A surface that mixes nonpolar side chains, exposed backbone and charged groups poses a chemical problem: a binder must displace water from it while compensating the polar atoms it buries. The site considered here, on a CoA-binding domain-containing protein from Bacteroidota, is such a surface, and the binder is a helical miniprotein of 67 residues. All structures and changes in binding described here are computed, and none has been measured.

Target sequence: MTETFKSQINNNQIDSYHKNKKTVVIGASAKPIRYSYSAVSNLKKKGYPVEAIGLRKDLIGDVEIQTGRPLIKGTHTVTIYVGPKNQSGFYDYIINELQPKRIIFNPGTENDEFEALARGKGIEVLVGCTLVMLASDSF

Starting binder sequence: MSRREALEEFARRKSPPQRAALRRFFEVYGEPPDPDFIRQAVGQLAELIGLSPADRDELLRIMLARR

Backbone model:
Amino acid sequence: MTETFKSQINNNQIDSYHKNKKTVVIGASAKPIRYSYSAVSNLKKKGYPVEAIGLRKDLIGDVEIQTGRPLIKGTHTVTIYVGPKNQSGFYDYIINELQPKRIIFNPGTENDEFEALARGKGIEVLVGCTLVMLASDSF
Amino acid sequence: MSRREALEEFARRKSPPQRAALRRFFEVYGEPPDPDFIRQAVGQLAELIGLSPADRDELLRIMLARR
């Protein structure tokens, strides 16, 4: 990203922007071939605070994959890497405990029911690829 | 010519900001392609970085080609 260095006077805003976008990855995997692995790794590399939740406790670099429904404060973004059939157990946790400003449904995770529930609570719903947003600096 | 070489040649012909975004994208999506996922990802990328429809279609062709 060239704008970060060219925008030295805006450095505090850029740091606050990343700091203010704490991201929880739902369906994280320690297998490098998985898109959720790449999402956690790239979020960390770009300086976003990132938490990872998955089925198995493990590591992605220095990021721990947490299991269950851990208490996580200050969530701005939730990005979904579980299929719609596996999402219903997360509805209450994401909407009422994490309370993100937005939820990103990656390709193959689209879920009309969850999207409607989230929108009904004032949560922004994005349908698209998190890794493309990170690659294009539009996250 | 390999897919990786073709992707880099494609990126080399784009503007500096487009090229940077493409190279970051290739680090994640270069192999192996899931065709439906790649079509959605490339479509989204093309809109976000301003690739023409012709460039988007060329990128798709390269990424979906068999080696």

Each mutant is made from, and compared with, the best design so far.

## Arg24 to Trp

Binder Arg24, in helix 2, lies near the target's like-charged Lys46, but forms a salt bridge with Asp137 and touches Ala135, hydrogen-bonding to its backbone. Substituting Trp likely disfavors complex formation. No reliable binding geometry emerges, so the reason is inferred: an indole cannot replace the charge pairing.

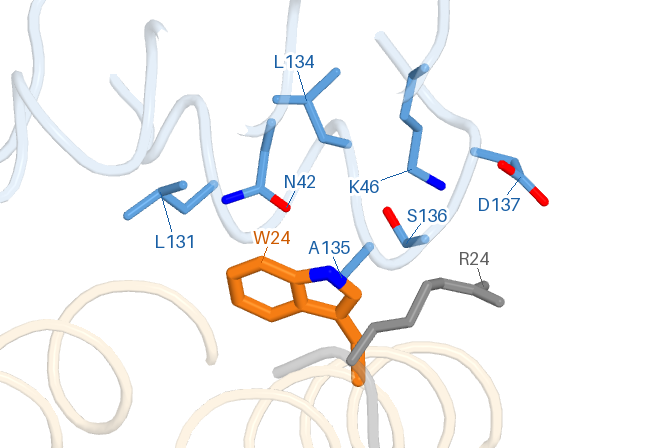
Arg24 to Trp, with the old side chain gray, the new one orange and target residues, including Lys46, Ala135 and Asp137, blue. The close-ups each come from a single predicted structure, whose polar contacts are dashed; the text goes by what most predictions agree on, which may be fewer bonds.

## Leu45 to Lys

Binder Leu45, in helix 3, rests against target Val132. Once Lys replaces it, the binder is predicted to hold the target more loosely. The mutant's placement is uncertain, but burying a charge against valine would plausibly be costly.

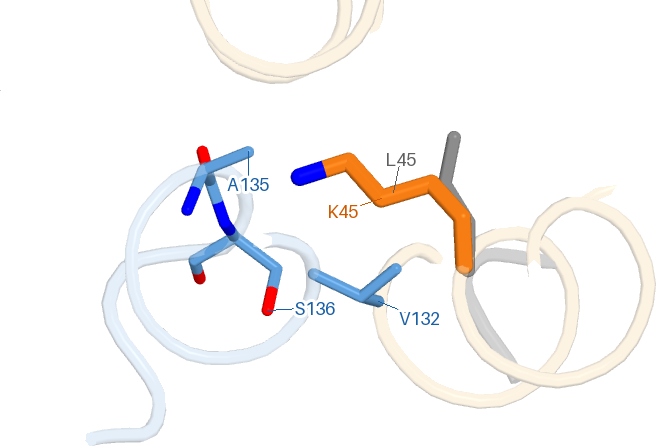
Leu45 to Lys, overlaid on the earlier pose, with target Val132, Ala135 and Ser136.

## Phe37 to Glu

Binder Phe37, in helix 3, contacts target Tyr35, Pro107 and Cys129. In this model, Glu here appears to leave the binder worse at binding. The complex is poorly defined, perhaps because a carboxylate gains little for shedding water against these largely nonpolar partners.

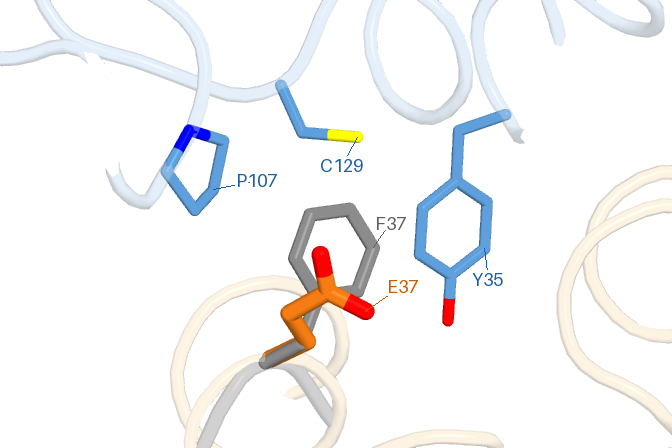
Phe37 to Glu, overlaid on the earlier pose, with target Tyr35, Pro107 and Cys129.

## Gln44 to Trp

Binder Gln44, in helix 3, lies against target Gly128, Cys129 and Val132 and hydrogen-bonds to the Cys129 backbone. Substituting Trp is predicted to disfavor complex formation. No dependable contacts can be assigned, though the bulky ring probably cannot reproduce the amide's hydrogen bond.

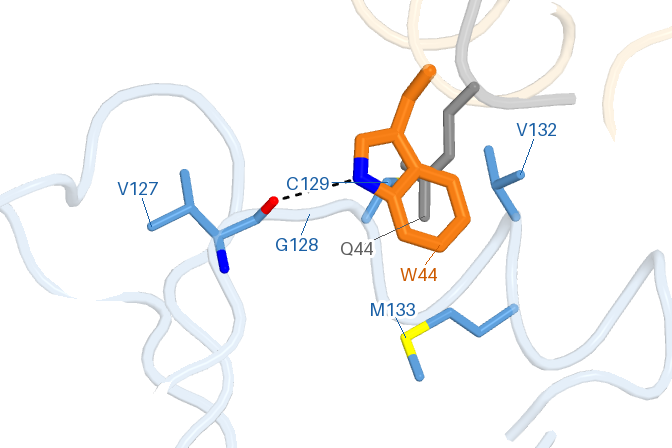
Gln44 to Trp, with target Gly128, Cys129 and Val132.

## Phe37 to Tyr

Still in the starting design, Phe37 to Tyr adds a hydroxyl to the ring facing target Tyr35, Pro107 and Cys129. With this substitution, the binder is expected to bind more tightly, and Tyr37 is carried forward. The ring keeps its partners, while binder Val28 gains contact with target Tyr35, and binder Tyr29 with target Val132. No hydrogen bond appears for the hydroxyl, so the benefit may come from better seating of helix 2.

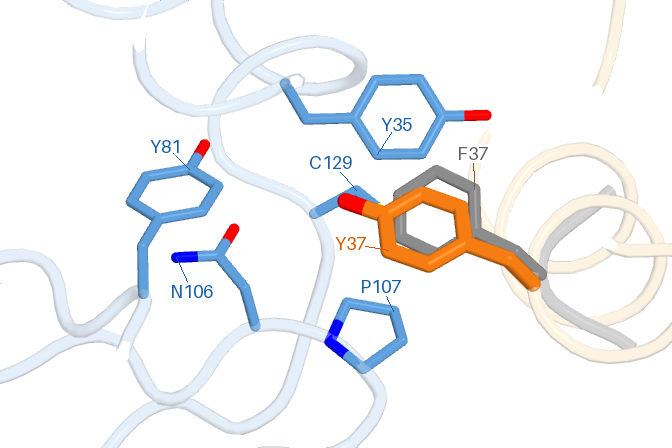
Phe37 to Tyr, with target Tyr35, Pro107 and Cys129.

## Tyr37 to Ile, Gln44 to Gly, Asp55 to Glu

This mutant replaces binder Tyr37, which touches target Tyr35, Pro107 and Cys129; Gln44, which bonds to the Cys129 backbone; and Asp55, in helix 4, which has no steady partner. In this model, the combination appears to leave the binder far worse at binding. It finds no convincing placement. Losing both ring and amide is a plausible cause, and glycine may destabilize the helix, but the effects cannot be separated.

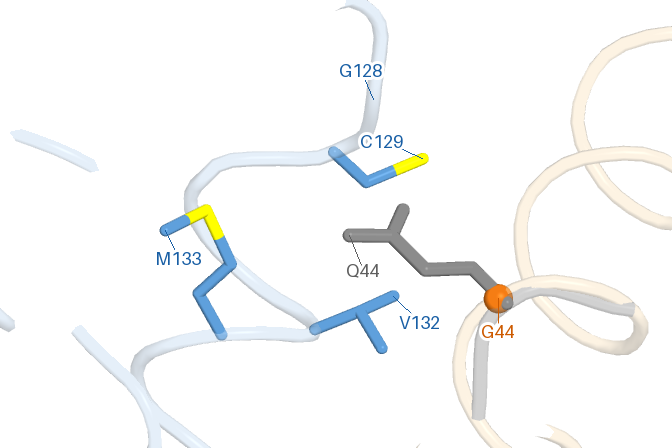
Gln44 to Gly, overlaid on the earlier pose, with target Gly128, Cys129 and Val132.

## Gln44 to Leu

Binder Gln44 to Leu puts a hydrocarbon in place of the amide bonded to the target's Cys129 backbone. This likely disfavors complex formation. Leucine still touches Gly128, Cys129 and Val132, but the hydrogen bond disappears, and binder Val28 and Leu48 lose target Tyr35 and Ser138, respectively. Packing alone seems insufficient here.

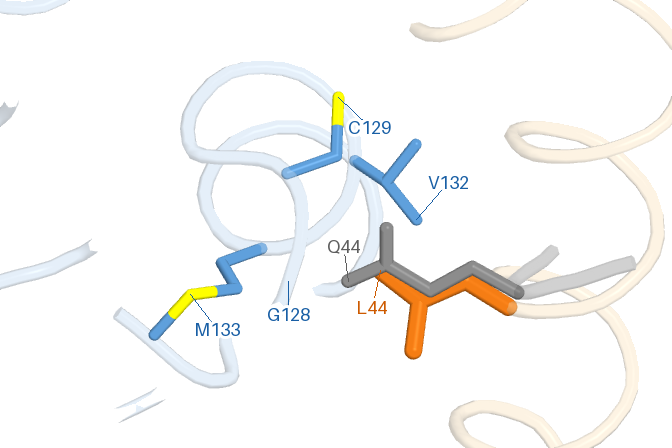
Gln44 to Leu, with target Gly128, Cys129 and Val132.

## Leu48 to His

Binder Leu48, in helix 3, touches target Val132, Met133, Ser136 and Ser138. Once His takes its place, predicted binding is far looser. The geometry becomes uncertain; the rigid, polar imidazole may suit the valine and methionine poorly.

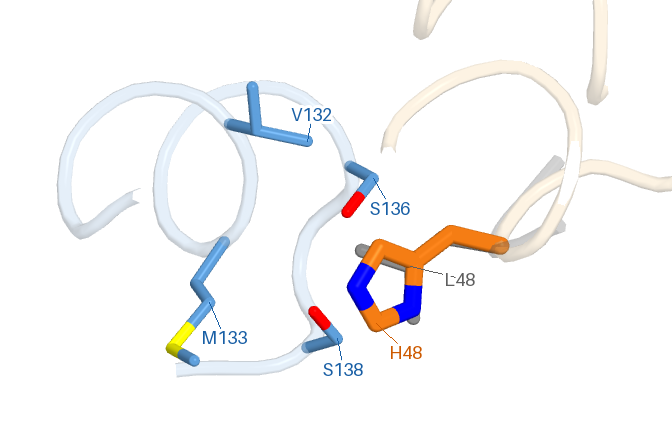
Leu48 to His, with target Val132, Met133, Ser136 and Ser138.

## Tyr29 to Phe

Binder Tyr29, in helix 2, meets target Tyr35, Leu131 and Val132. In this model, Phe here appears to make the binder far better at binding, and it joins Tyr37 in the best design so far. The ring retains those contacts and also reaches target Cys129. Removing the hydroxyl probably spares the cost of burying a polar group in a hydrophobic patch.

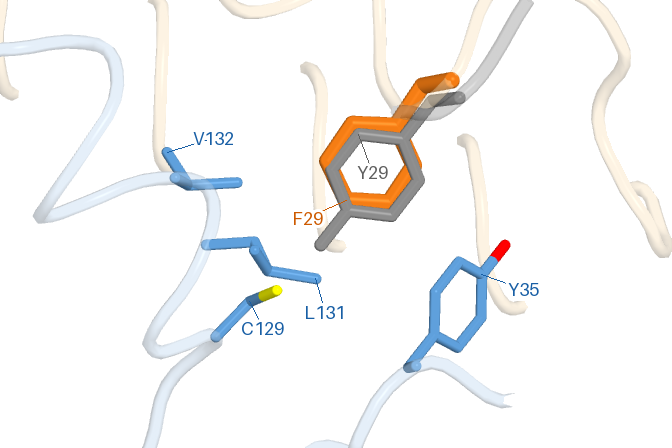
Tyr29 to Phe, with target Tyr35, Cys129, Leu131 and Val132.

## Phe25 to Leu

Binder Phe25, in helix 2, leans on target Val132. Substituting Leu is predicted to disfavor complex formation strongly. Leucine touches Val132 and Ala135, but binder Phe29 loses target Val132, and binder Ile49 loses target Ser136. The aromatic ring may therefore support the packing around it.

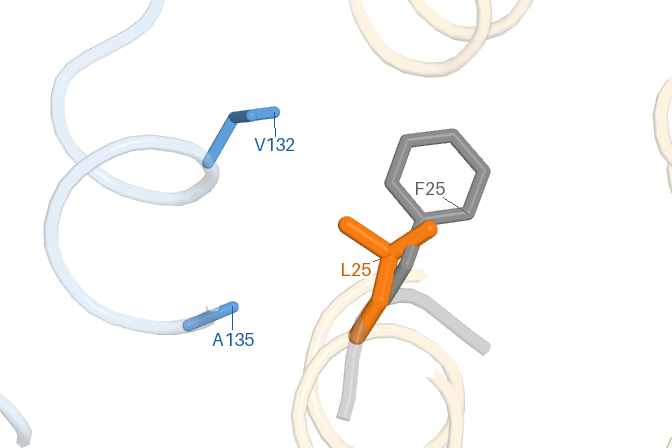
Phe25 to Leu, with target Val132 and Ala135.

## Tyr37 to Trp

In the best design so far, binder Tyr37 contacts target Tyr35 and Pro107. With Trp in its place, the binder is expected to bind far more loosely. Tryptophan keeps these partners and adds Cys129, so the contacts do not explain the result. The indole may simply be too large to sit comfortably.

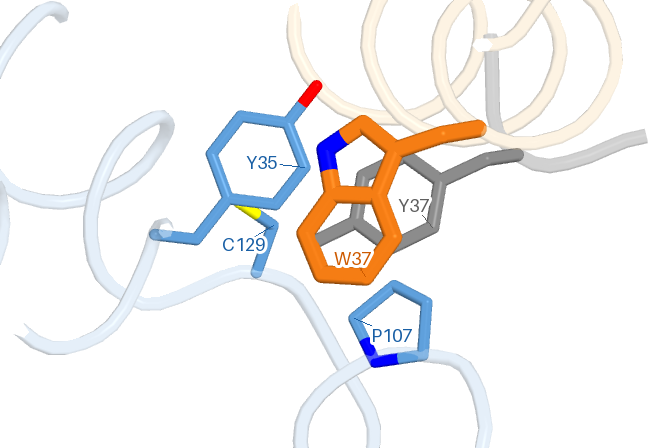
Tyr37 to Trp, with target Tyr35, Pro107 and Cys129.

## Ala21 to Tyr

Binder Ala21, in helix 2, only grazes target Ala135 and Ser136. In this model, Tyr here appears to leave the binder much worse at binding. The ring reaches target Ser136 and Asp137, while binder Ile49 loses Ser136, suggesting that added bulk wedges this edge apart.

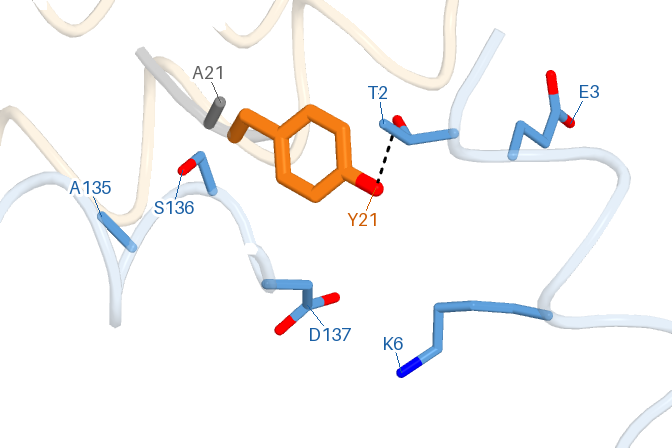
Ala21 to Tyr, with target Ala135, Ser136 and Asp137.

## Leu7 to Phe, Asp36 to Glu, Gln40 to Arg

Binder Leu7, in helix 1, and Asp36, in helix 3, make no lasting target contact, whereas Gln40 touches target Pro107. Together, the substitutions likely favor complex formation, and all are carried forward. Arg40 keeps Pro107 and adds a salt bridge with target Glu110, while Phe7 and Glu36 still lack steady partners. The bridge is the most plausible explanation, although no mutant isolates it.

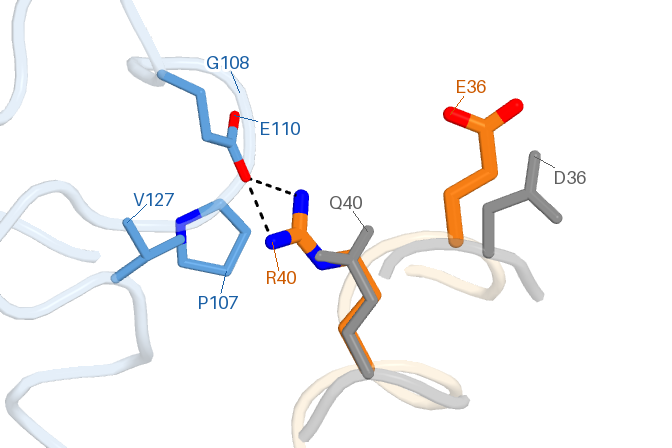
Gln40 to Arg and Asp36 to Glu, with target Pro107, Gly108 and Glu110.

## Arg24 to Trp, Leu45 to Ile, Ile49 to Ser

Binder Arg24 engages target Ala135 and Asp137, while binder Leu45 and Ile49 touch Val132 and Ser136, respectively. Once all are replaced, computed binding is far looser. Trp24 hydrogen-bonds to target Asn42 and contacts Lys46 and Ala135, but the salt bridge and backbone bond are gone. Ile45 keeps Val132, Ser49 loses steady contact, and binder Phe29 gains target Cys129. The new contacts apparently do not repay the losses, though no single substitution can be blamed.

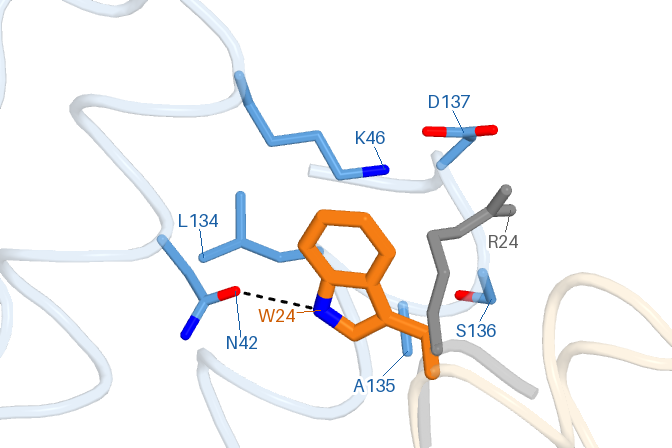
Arg24 to Trp, with target Asn42, Lys46, Ala135 and Asp137.

## Ala21 to Ser

Binder Ala21 to Ser adds a hydroxyl where alanine brushes target Ala135 and Ser136. In this model, the binder appears about as good at binding as before, and Ala21 stays. Serine hydrogen-bonds to the Ala135 backbone, perhaps merely replacing a bond to water.

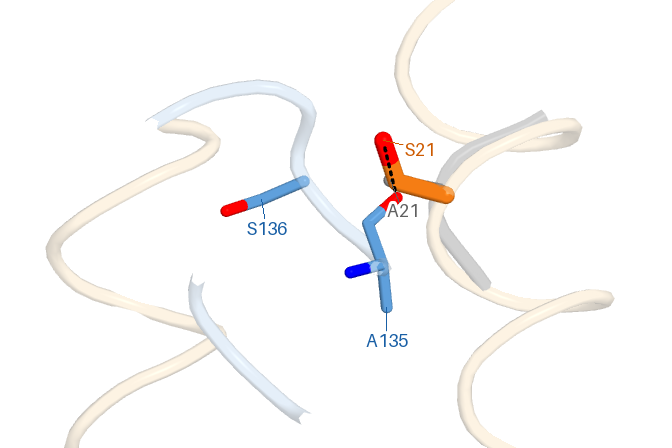
Ala21 to Ser, with target Ala135 and Ser136.

## Phe29 to Trp, Arg40 to Val, Leu45 to His

Binder Phe29 contacts target Tyr35, Leu131 and Val132; binder Arg40 engages Pro107 and Glu110; and binder Leu45 touches Val132. The combined substitutions are predicted to disfavor complex formation strongly. The binder sits differently, with Trp29 on target Gly128 and Cys129, Val40 on Leu131 and Val132, and His45 on Pro107. The Glu110 salt bridge is lost, and the changes together probably spoil the original fit.

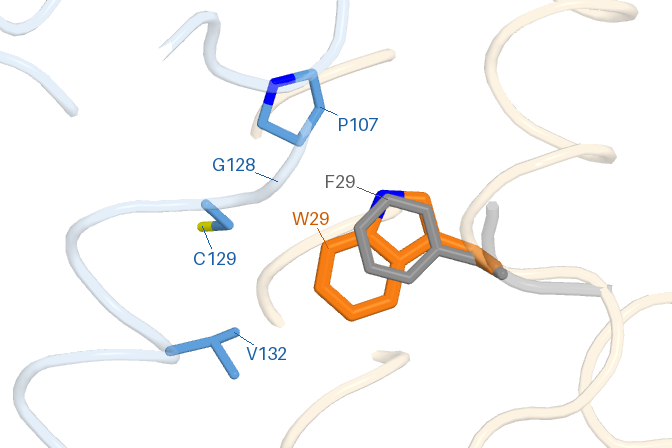
Phe29 to Trp, with the old binder overlaid on the new pose beside target Pro107, Gly128, Cys129 and Val132.

## What the predictions favor

The best design overall carries Leu7 to Phe, Tyr29 to Phe, Asp36 to Glu, Phe37 to Tyr and Gln40 to Arg. It is predicted to bind far better than the starting design, with a confidently modelled interface.

Final binder sequence: MSRREAFEEFARRKSPPQRAALRRFFEVFGEPPDPEYIRRAVGQLAELIGLSPADRDELLRIMLARR

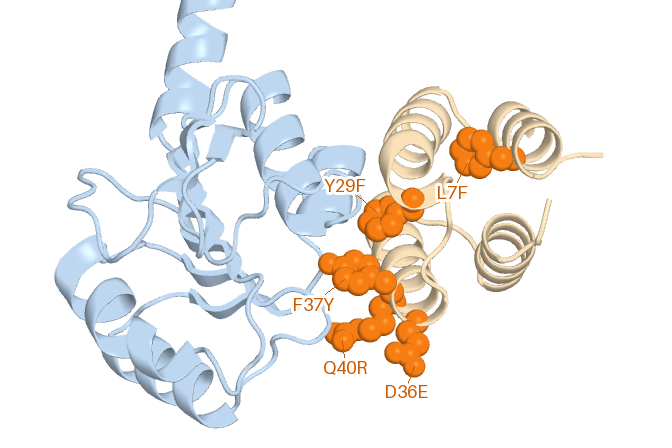
The final complex, with the target pale blue, the binder pale orange and side chains that differ from the start as orange spheres.

The predictions favor a hydrophobic center, presented by binder helices 2 and 3 to target Tyr35, Pro107, Cys129, Leu131 and Val132. Among the residues tried, Phe suits binder positions 25 and 29, Tyr suits 37, and Leu suits 45 and 48. Around this center they favor polar side chains with specific partners: binder Arg24 for target Asp137 and the Ala135 backbone, Gln44 for the Cys129 backbone and, less certainly, Arg40 for Glu110. Binder position 21 is best kept small.

They disfavor Glu at 37, Lys at 45, His at 48, Leu at 25 or 44, and Trp at 24, 37 or 44. On this surface, matching size and polarity appears to matter more than adding contacts.